The target is an acyl carrier protein from Hyphomicrobiales: MSLRETVFAEIAAIAAEQEKAMPPITDDLVMLDTEFDSLCFALLVARMEDLTGADPFGEMDASDLPVTVGDLVALYDRAAARQAA

Our starting point is this 94-residue minibinder: MSRIERFIEIFRKVLDRALRKYRRVRPRPEDVDPEELLDEVEDLADEAEEEFEEEVEEEEDDSEDPIAIRRGIYLLRFLLFLEVIRYLRRRRRR

Backbone model:
Amino acid sequence: MSLRETVFAEIAAIAAEQEKAMPPITDDLVMLDTEFDSLCFALLVARMEDLTGADPFGEMDASDLPVTVGDLVALYDRAAARQAA
Amino acid sequence: MSRIERFIEIFRKVLDRALRKYRRVRPRPEDVDPEELLDEVEDLADEAEEEFEEEVEEEEDDSEDPIAIRRGIYLLRFLLFLEVIRYLRRRRRR
Repeated sequence: MSLRETVFAEIAAIAAEQEKAMPPITDDLVMLDTEFDSLCFALLVARMEDLTGADPFGEMDASDLPVTVGDLVALYDRAAARQAA
Repeated sequence: MSRIERFIEIFRKVLDRALRKYRRVRPRPEDVDPEELLDEVEDLADEAEEEFEEEVEEEEDDSEDPIAIRRGIYLLRFLLFLEVIRYLRRRRRR
């Protein structure tokens, strides 16, 4: 399963568990404009760390939050590529 | 000092304060009810959000980008919740 497929699956799973209504999940979906709130996103990051070992948010400060789901996938793709190098 | 640098300073200060409050009062792993802990942390997150908004307003930076403030609040709450979720999951990894 690709990182993209994993991110999409976990977003859908968390939204269902937290009873959040979601629009179709696409690369262009702006996360801030959805019911996928800060708690949901924290659950996602923790699950992605468990599933992939990647934690691209470990050095995060007030810098940019990923805007779209596609931005989030790119973050995980970059983290995985760095581990392979 | 640039507008972005002040924004980051305020963000770090408020986040650090909220994390210290949480770490001071969090229950022991054997005593924790995850849902109760997350409800209490929601209150801390609401306090941190309010403090962040007040301090951003005090800078008299009335050209503040409302979207940047929304993103900052979202990130602040996310990092606080992430700390708590990692605490809860750490006891299960063992």

The site on the target is a largely greasy surface, running from Leu32 across Phe41, Ala42 and Val45 to Phe57 and Leu65, with acidic residues at its edges. The binder lays its third helix along it. Binder residues Tyr74, Phe78, Phe81, Leu82 and Ile85 cover the middle, while Arg70, Arg86 and Arg89 form salt bridges around the rim.

Every structure and outcome we will see is a computer prediction, and none is a laboratory measurement. All substitutions are in the binder, and each candidate is built from, and compared with, the best design so far.

## Candidate 1

We begin with serine in place of Phe11, phenylalanine in place of Leu75 and methionine in place of Arg86. Computed binding goes down. Positions 11 and 75 both give up the target's Ala62, although Phe75 finds its Leu65. Met86 touches target Ala46 but cannot keep the salt bridges to Glu49 and Asp55. Either loss could contribute, and we keep the starting design.

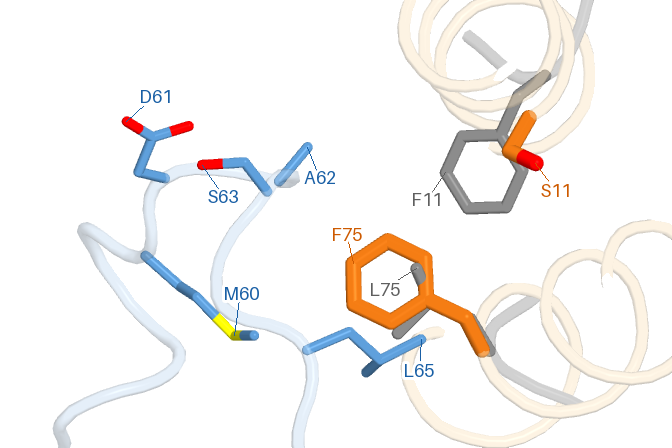
Phenylalanine in place of Leu75 and serine in place of Phe11 near target Ala62 and Leu65, with old side chains gray, new ones orange and the target blue. The close-ups each come from a single predicted structure, whose polar contacts are dashed; a bond that most other predictions lack is treated as absent in the text.

## Candidate 2

Next comes valine in place of Leu82, with tyrosine in place of Ile85. The predicted loss is large, and the binder no longer has a dependable position on the target. The original pair covers the target's Ala42, Leu43 and Val45. Shortening one side chain while enlarging its neighbor may spoil a close fit.

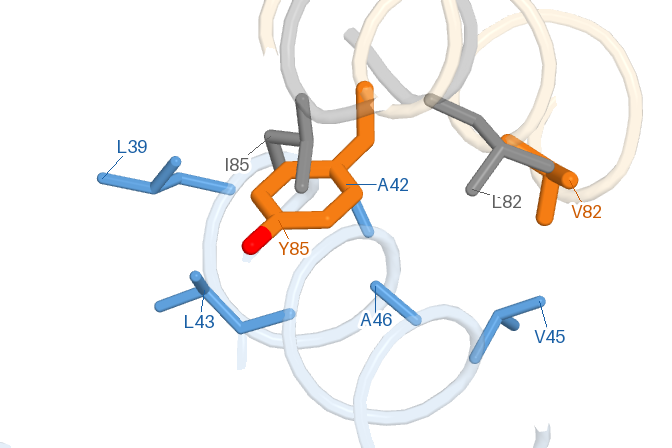
Tyrosine in place of Ile85 and valine in place of Leu82, beside target Ala42, Leu43 and Val45.

## Candidate 3

This candidate has tyrosine in place of Phe11, aspartate in place of Arg86 and methionine in place of Arg93. It is a far poorer predicted binder, and its placement is uncertain. Arg86 pairs with the target's Glu49 and Asp55, so an aspartate there plausibly turns attraction into repulsion, though the other substitutions may share the blame.

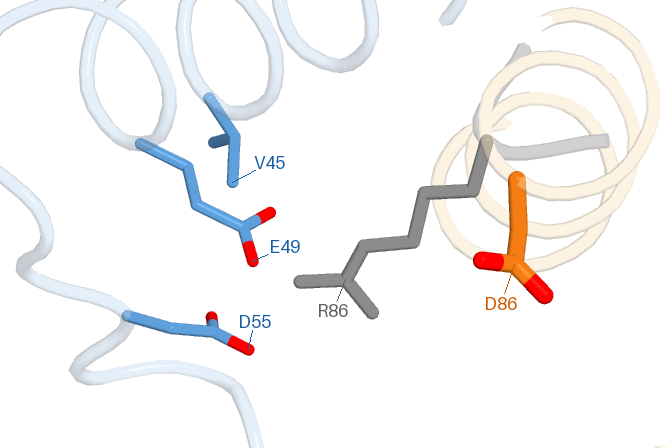
Aspartate in place of Arg86, overlaid on the earlier design's pose near target Glu49 and Asp55.

## Candidate 4

With histidine in place of Leu75 and phenylalanine in place of Leu79, the modelled interaction gets stronger. Position 75 moves from the target's Ala62 to its Leu65 and hydrogen-bonds to the backbone of Pro66, which a leucine side chain cannot do. Position 79, previously without a lasting contact, now reaches target Phe57 and Leu65.

Nearby contacts also rearrange: binder Tyr74, for example, gains target Met31 but loses Leu65 and its hydrogen bond to Asp37. Fuller coverage of the target's loop probably explains the gain, though we cannot divide the credit. Both substitutions go forward.

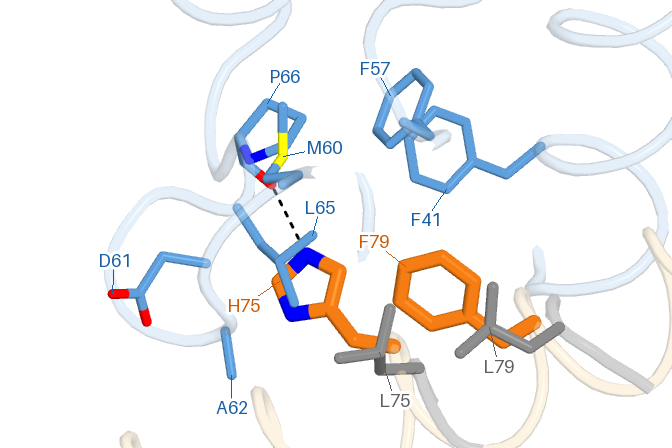
Histidine in place of Leu75 and phenylalanine in place of Leu79, near target Phe57, Leu65 and Pro66.

## Candidate 5

Now we put tyrosine in place of both Arg71 and Ile85, and computed binding falls sharply. Both positions keep their partners, and Tyr71 even adds a hydrogen bond to the backbone of target Leu65. However, binder Leu82 loses the target's Ala42. A ring at 85 may crowd this region, which would fit Candidate 2, but the contacts hardly explain so large a drop.

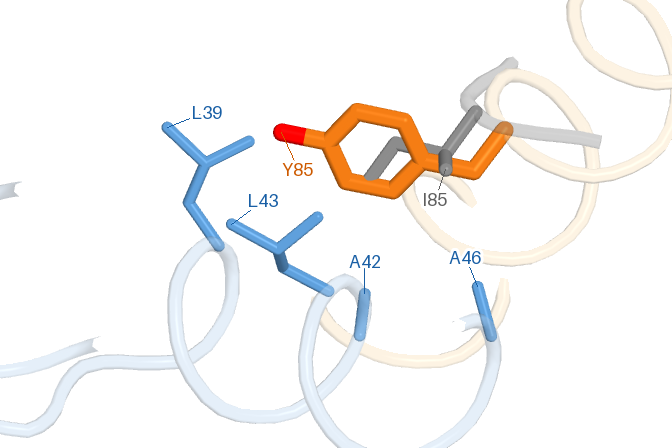
Tyrosine in place of Ile85, facing target Leu39, Ala42 and Leu43.

## Candidate 6

Here we have phenylalanine in place of Arg70, valine in place of Leu82 and glutamate in place of Arg93. The design is predicted to bind much more weakly, with no reliable arrangement of the two chains. In the best design so far, these arginines pair with the target's Asp33 and Asp50, respectively, and neither replacement can do that. Valine may also be too short to reach target Val45.

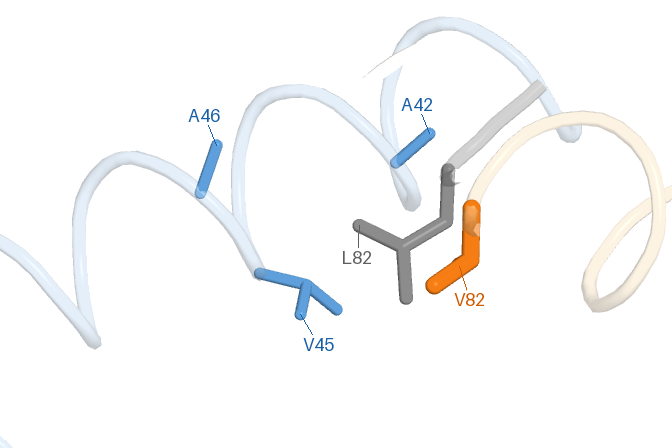
Valine in place of Leu82, near target Ala42 and Val45.

## Candidate 7

Take tyrosine in place of Arg70 and phenylalanine in place of Arg89. The result is a large predicted loss. The salt bridges to the target's Asp33 and Asp50 disappear, as does the hydrogen bond to its Leu32 backbone. Tyr70 only grazes Leu32, Phe89 finds no stable partner, and the binder shifts. The rings seem to offer little in return for what is lost.

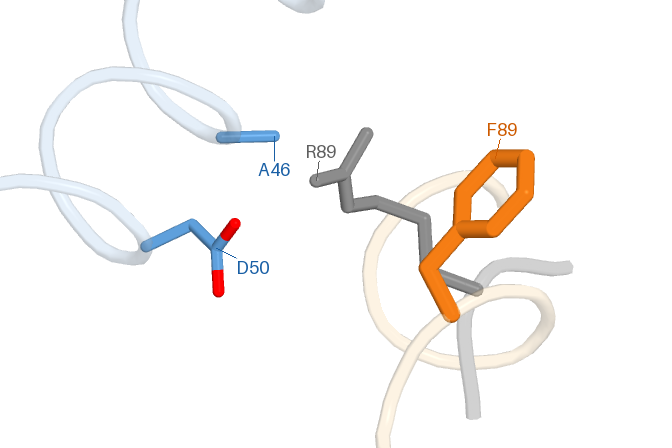
Phenylalanine in place of Arg89, near target Ala46 and Asp50.

## Candidate 8

We turn to glutamine in place of Tyr74, methionine in place of Phe81 and lysine in place of Arg89. The modelled interaction gets much weaker, and the binder's position becomes doubtful. Tyr74 nestles among the target's Met31, Leu32, Asp37, Ser38 and Phe41, while Phe81 covers its Ser38 and Leu39. Since lysine preserves the charge at 89, removing the rings is the likelier cause.

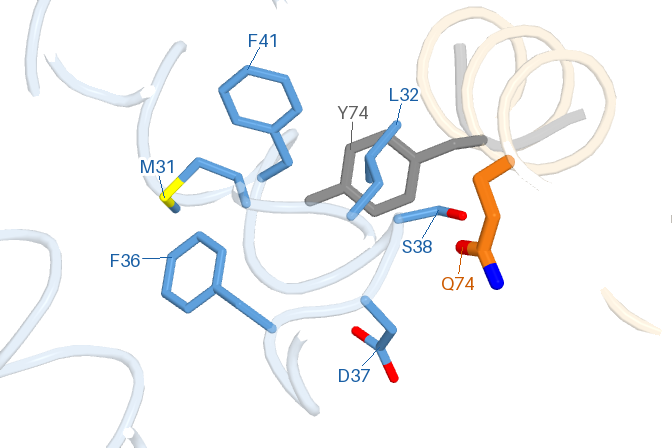
Glutamine in place of Tyr74, among target Leu32, Phe36, Ser38 and Phe41.

## Candidate 9

This time leucine goes in place of both His75 and Phe81, and methionine in place of Arg89. Computed binding goes down steeply, leaving no trustworthy model of the complex. The substitutions remove the hydrogen-bonding partner of target Pro66, the ring over its Leu39 and the charge opposite its Asp50. The starting design docks with Leu75, so that substitution is unlikely to be the whole story.

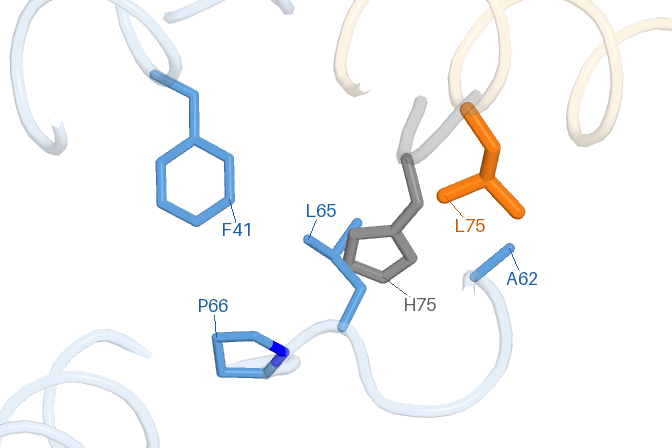
Leucine in place of His75, near target Leu65 and Pro66.

## Candidate 10

Histidine in place of Phe78, together with leucine in place of Phe81, makes a much poorer predicted binder. No convincing docking emerges. Phe78 sits at the heart of the site, against the target's Phe41, Ala42, Val45 and Phe57, where a polar ring would probably be costly to bury. Leu81 may add to the problem.

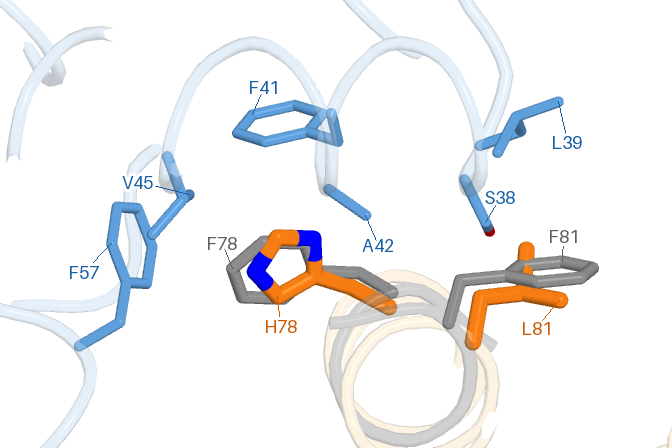
Histidine in place of Phe78 and leucine in place of Phe81, near target Leu39, Phe41 and Phe57.

## Candidate 11

With phenylalanine in place of Tyr74 and tyrosine in place of His75, computed binding is about unchanged. Lacking the hydroxyl, position 74 loses its hydrogen bond to the backbone of target Phe36, along with contact to Met31. Tyr75 keeps the bond to the target's Pro66 and adds packing against its Phe41 and Pro66. These effects may cancel, and neither substitution is kept.

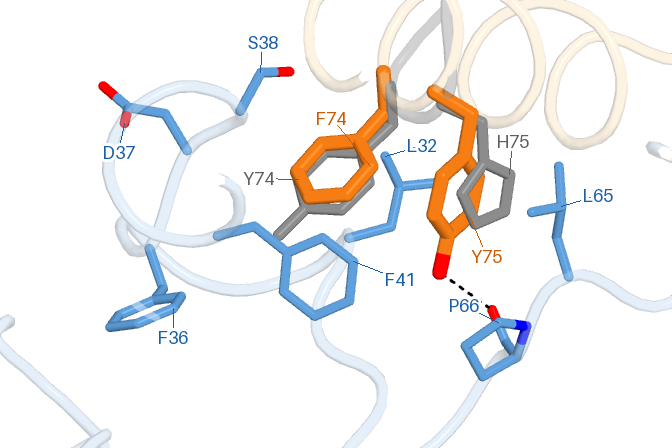
Phenylalanine in place of Tyr74 and tyrosine in place of His75, near target Phe36, Phe41 and Pro66.

## Candidate 12

Consider asparagine in place of Arg12, valine in place of His75 and tyrosine in place of Leu82. This brings a predicted loss. Tyr82 leaves the target's Ala42, reaches its Phe57 and hydrogen-bonds to Asp55 and the Gly58 backbone. Meanwhile, position 12 loses a salt bridge to target Asp61, and position 75 loses the bond to Pro66. The new contacts apparently fail to compensate.

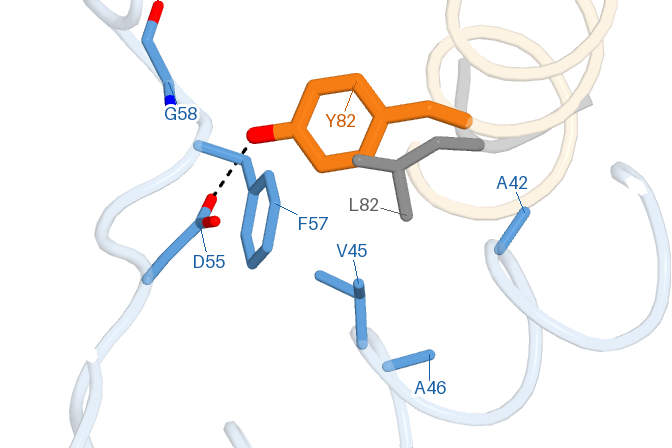
Tyrosine in place of Leu82, near target Val45, Asp55, Phe57 and Gly58.

## Candidate 13

The substitutions here are tryptophan in place of Phe78, leucine in place of Phe79 and phenylalanine in place of Ile85. The candidate is predicted to bind far more weakly and cannot be placed with assurance. All three positions stay hydrophobic, which points to shape. Larger side chains may not fit around the target's Ala42, and Leu79 probably gives up its Phe57 and Leu65.

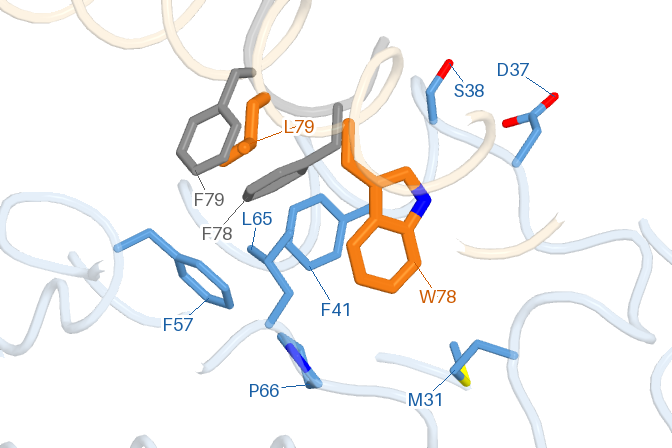
Tryptophan in place of Phe78 and leucine in place of Phe79, near target Phe41, Phe57 and Leu65.

## Candidate 14

Now we have arginine in place of Glu50, isoleucine in place of Arg71 and tyrosine in place of Phe81. Computed binding goes up. The contacts do not show why: Ile71 still meets the target's Leu32 and Val67, Tyr81 still covers its Ser38 and Leu39, and binder position 50 makes no lasting contact. Isoleucine may suit its greasy neighbors better, and Arg50 may help the overall charge against an acidic target. We carry all three forward.

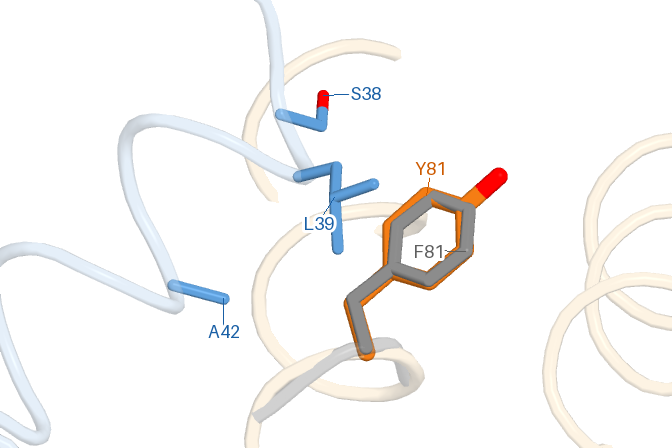
Tyrosine in place of Phe81, beside target Ser38 and Leu39.

## Candidate 15

When glutamate goes in place of Arg70 and phenylalanine in place of Tyr74, the modelled interaction gets weaker. Glu70 loses the salt bridge to the target's Asp33 and the hydrogen bond to its Leu32 backbone. Phe74 again loses target Met31 and the bond to Phe36. This end of the helix thus sheds polar attachments and gains a potentially repulsive charge.

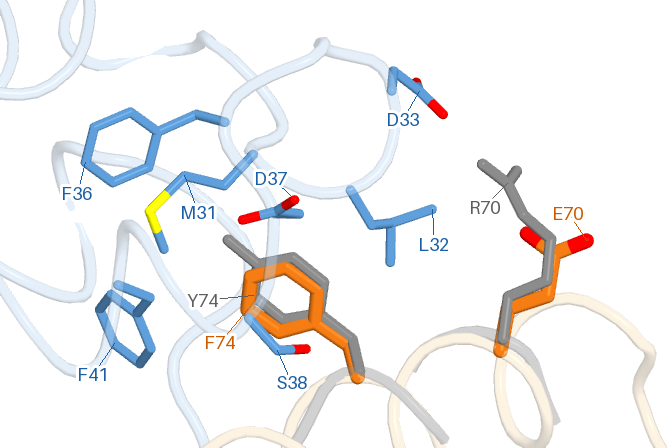
Phenylalanine in place of Tyr74 and glutamate in place of Arg70, near target Leu32, Asp33 and Phe36.

## Candidate 16

We next see glycine in place of Arg17, valine in place of Ile69 and phenylalanine in place of Tyr74. This is a poorer predicted binder. Positions 17 and 69 have no regular target partner before or after, so suspicion falls on position 74 and its lost contacts with target Met31 and Phe36. Glycine could also destabilize the binder's first helix, so the hydroxyl's role is not isolated.

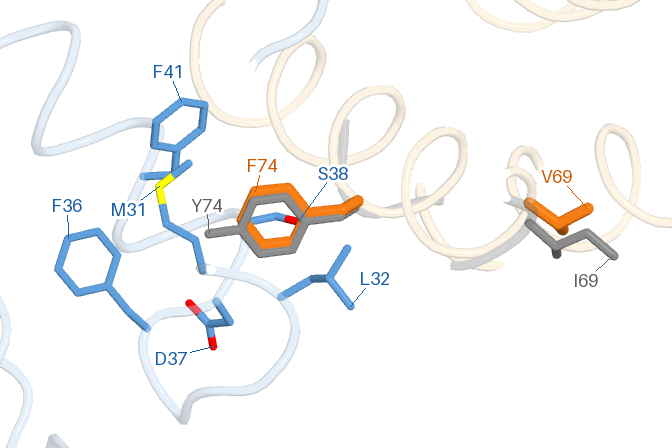
Phenylalanine in place of Tyr74 and valine in place of Ile69, with target Met31, Leu32 and Phe36.

## Candidate 17

Glutamate goes in place of both Tyr81 and Arg89, and phenylalanine in place of Leu82. A large predicted loss follows, and the docking is unresolved. In the earlier arrangement, Glu81 would put a charge against the target's greasy Leu39, and Glu89 would face its Asp50. Phe82 may also be too bulky beside target Ala42.

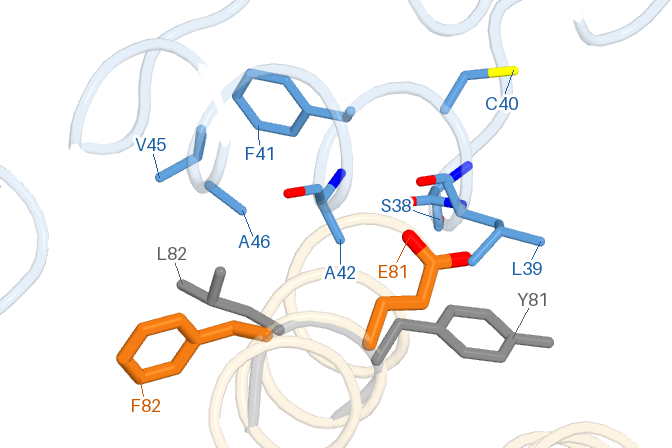
Phenylalanine in place of Leu82 and glutamate in place of Tyr81, overlaid on the earlier design's pose near target Leu39, Ala42 and Val45.

## Candidate 18

With histidine in place of Arg12, leucine in place of Arg70 and isoleucine in place of Arg89, computed binding holds roughly steady. His12 makes firmer contact with the target's Asp61, while Leu70 and Ile89 merely brush its Leu32 and Ala46. The salt bridges to target Asp33 and Asp50 are gone, but so is a possible repulsion from its Arg47. Those bridges therefore look dispensable in this setting, and Candidate 7 may reflect more than lost charge. These substitutions are not kept.

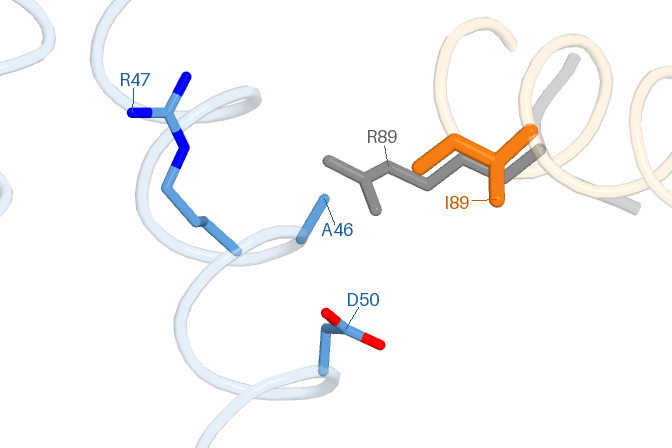
Isoleucine in place of Arg89, near target Ala46, Arg47 and Asp50.

## What the predictions favor

The best design overall is Candidate 14, which adds Arg50, Ile71 and Tyr81 to the His75 and Phe79 of Candidate 4. It is predicted to bind much more tightly than the starting design, with a confidently modelled interface.

Its sequence is: MSRIERFIEIFRKVLDRALRKYRRVRPRPEDVDPEELLDEVEDLADEAEREFEEEVEEEEDDSEDPIAIRIGIYHLRFFLYLEVIRYLRRRRRR

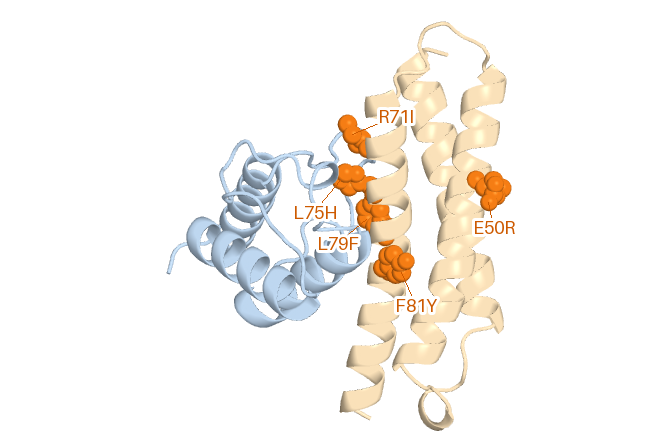
The whole final complex, with the target pale blue, the binder pale orange and side chains that differ from the start as orange spheres.

Because the substitutions come in groups, lessons about single positions remain inferences. The predictions favor a helix with a closely fitted hydrophobic face. In the binder, that means phenylalanine at 78 against target Phe41 and Phe57, an aromatic ring at 81 over target Leu39, and medium-sized aliphatic side chains, Leu82 and Ile85, around target Ala42.

Toward the target's loops, they favor rings that also hydrogen-bond to the backbone: tyrosine at 74 for target Phe36, and histidine or perhaps tyrosine at 75 for target Pro66. Binder Phe79 and Ile71 cover the neighboring greasy surface.

At the rim, arginine at 86 suits the target's Glu49 and Asp55, while those at 70 and 89 appear replaceable by leucine and isoleucine in at least one combination. The predictions argue against acidic residues at these rim positions, rings at 70, 82, 85 or 89, shortening Leu82, and replacing Phe78 with anything tried here, whether more polar or larger.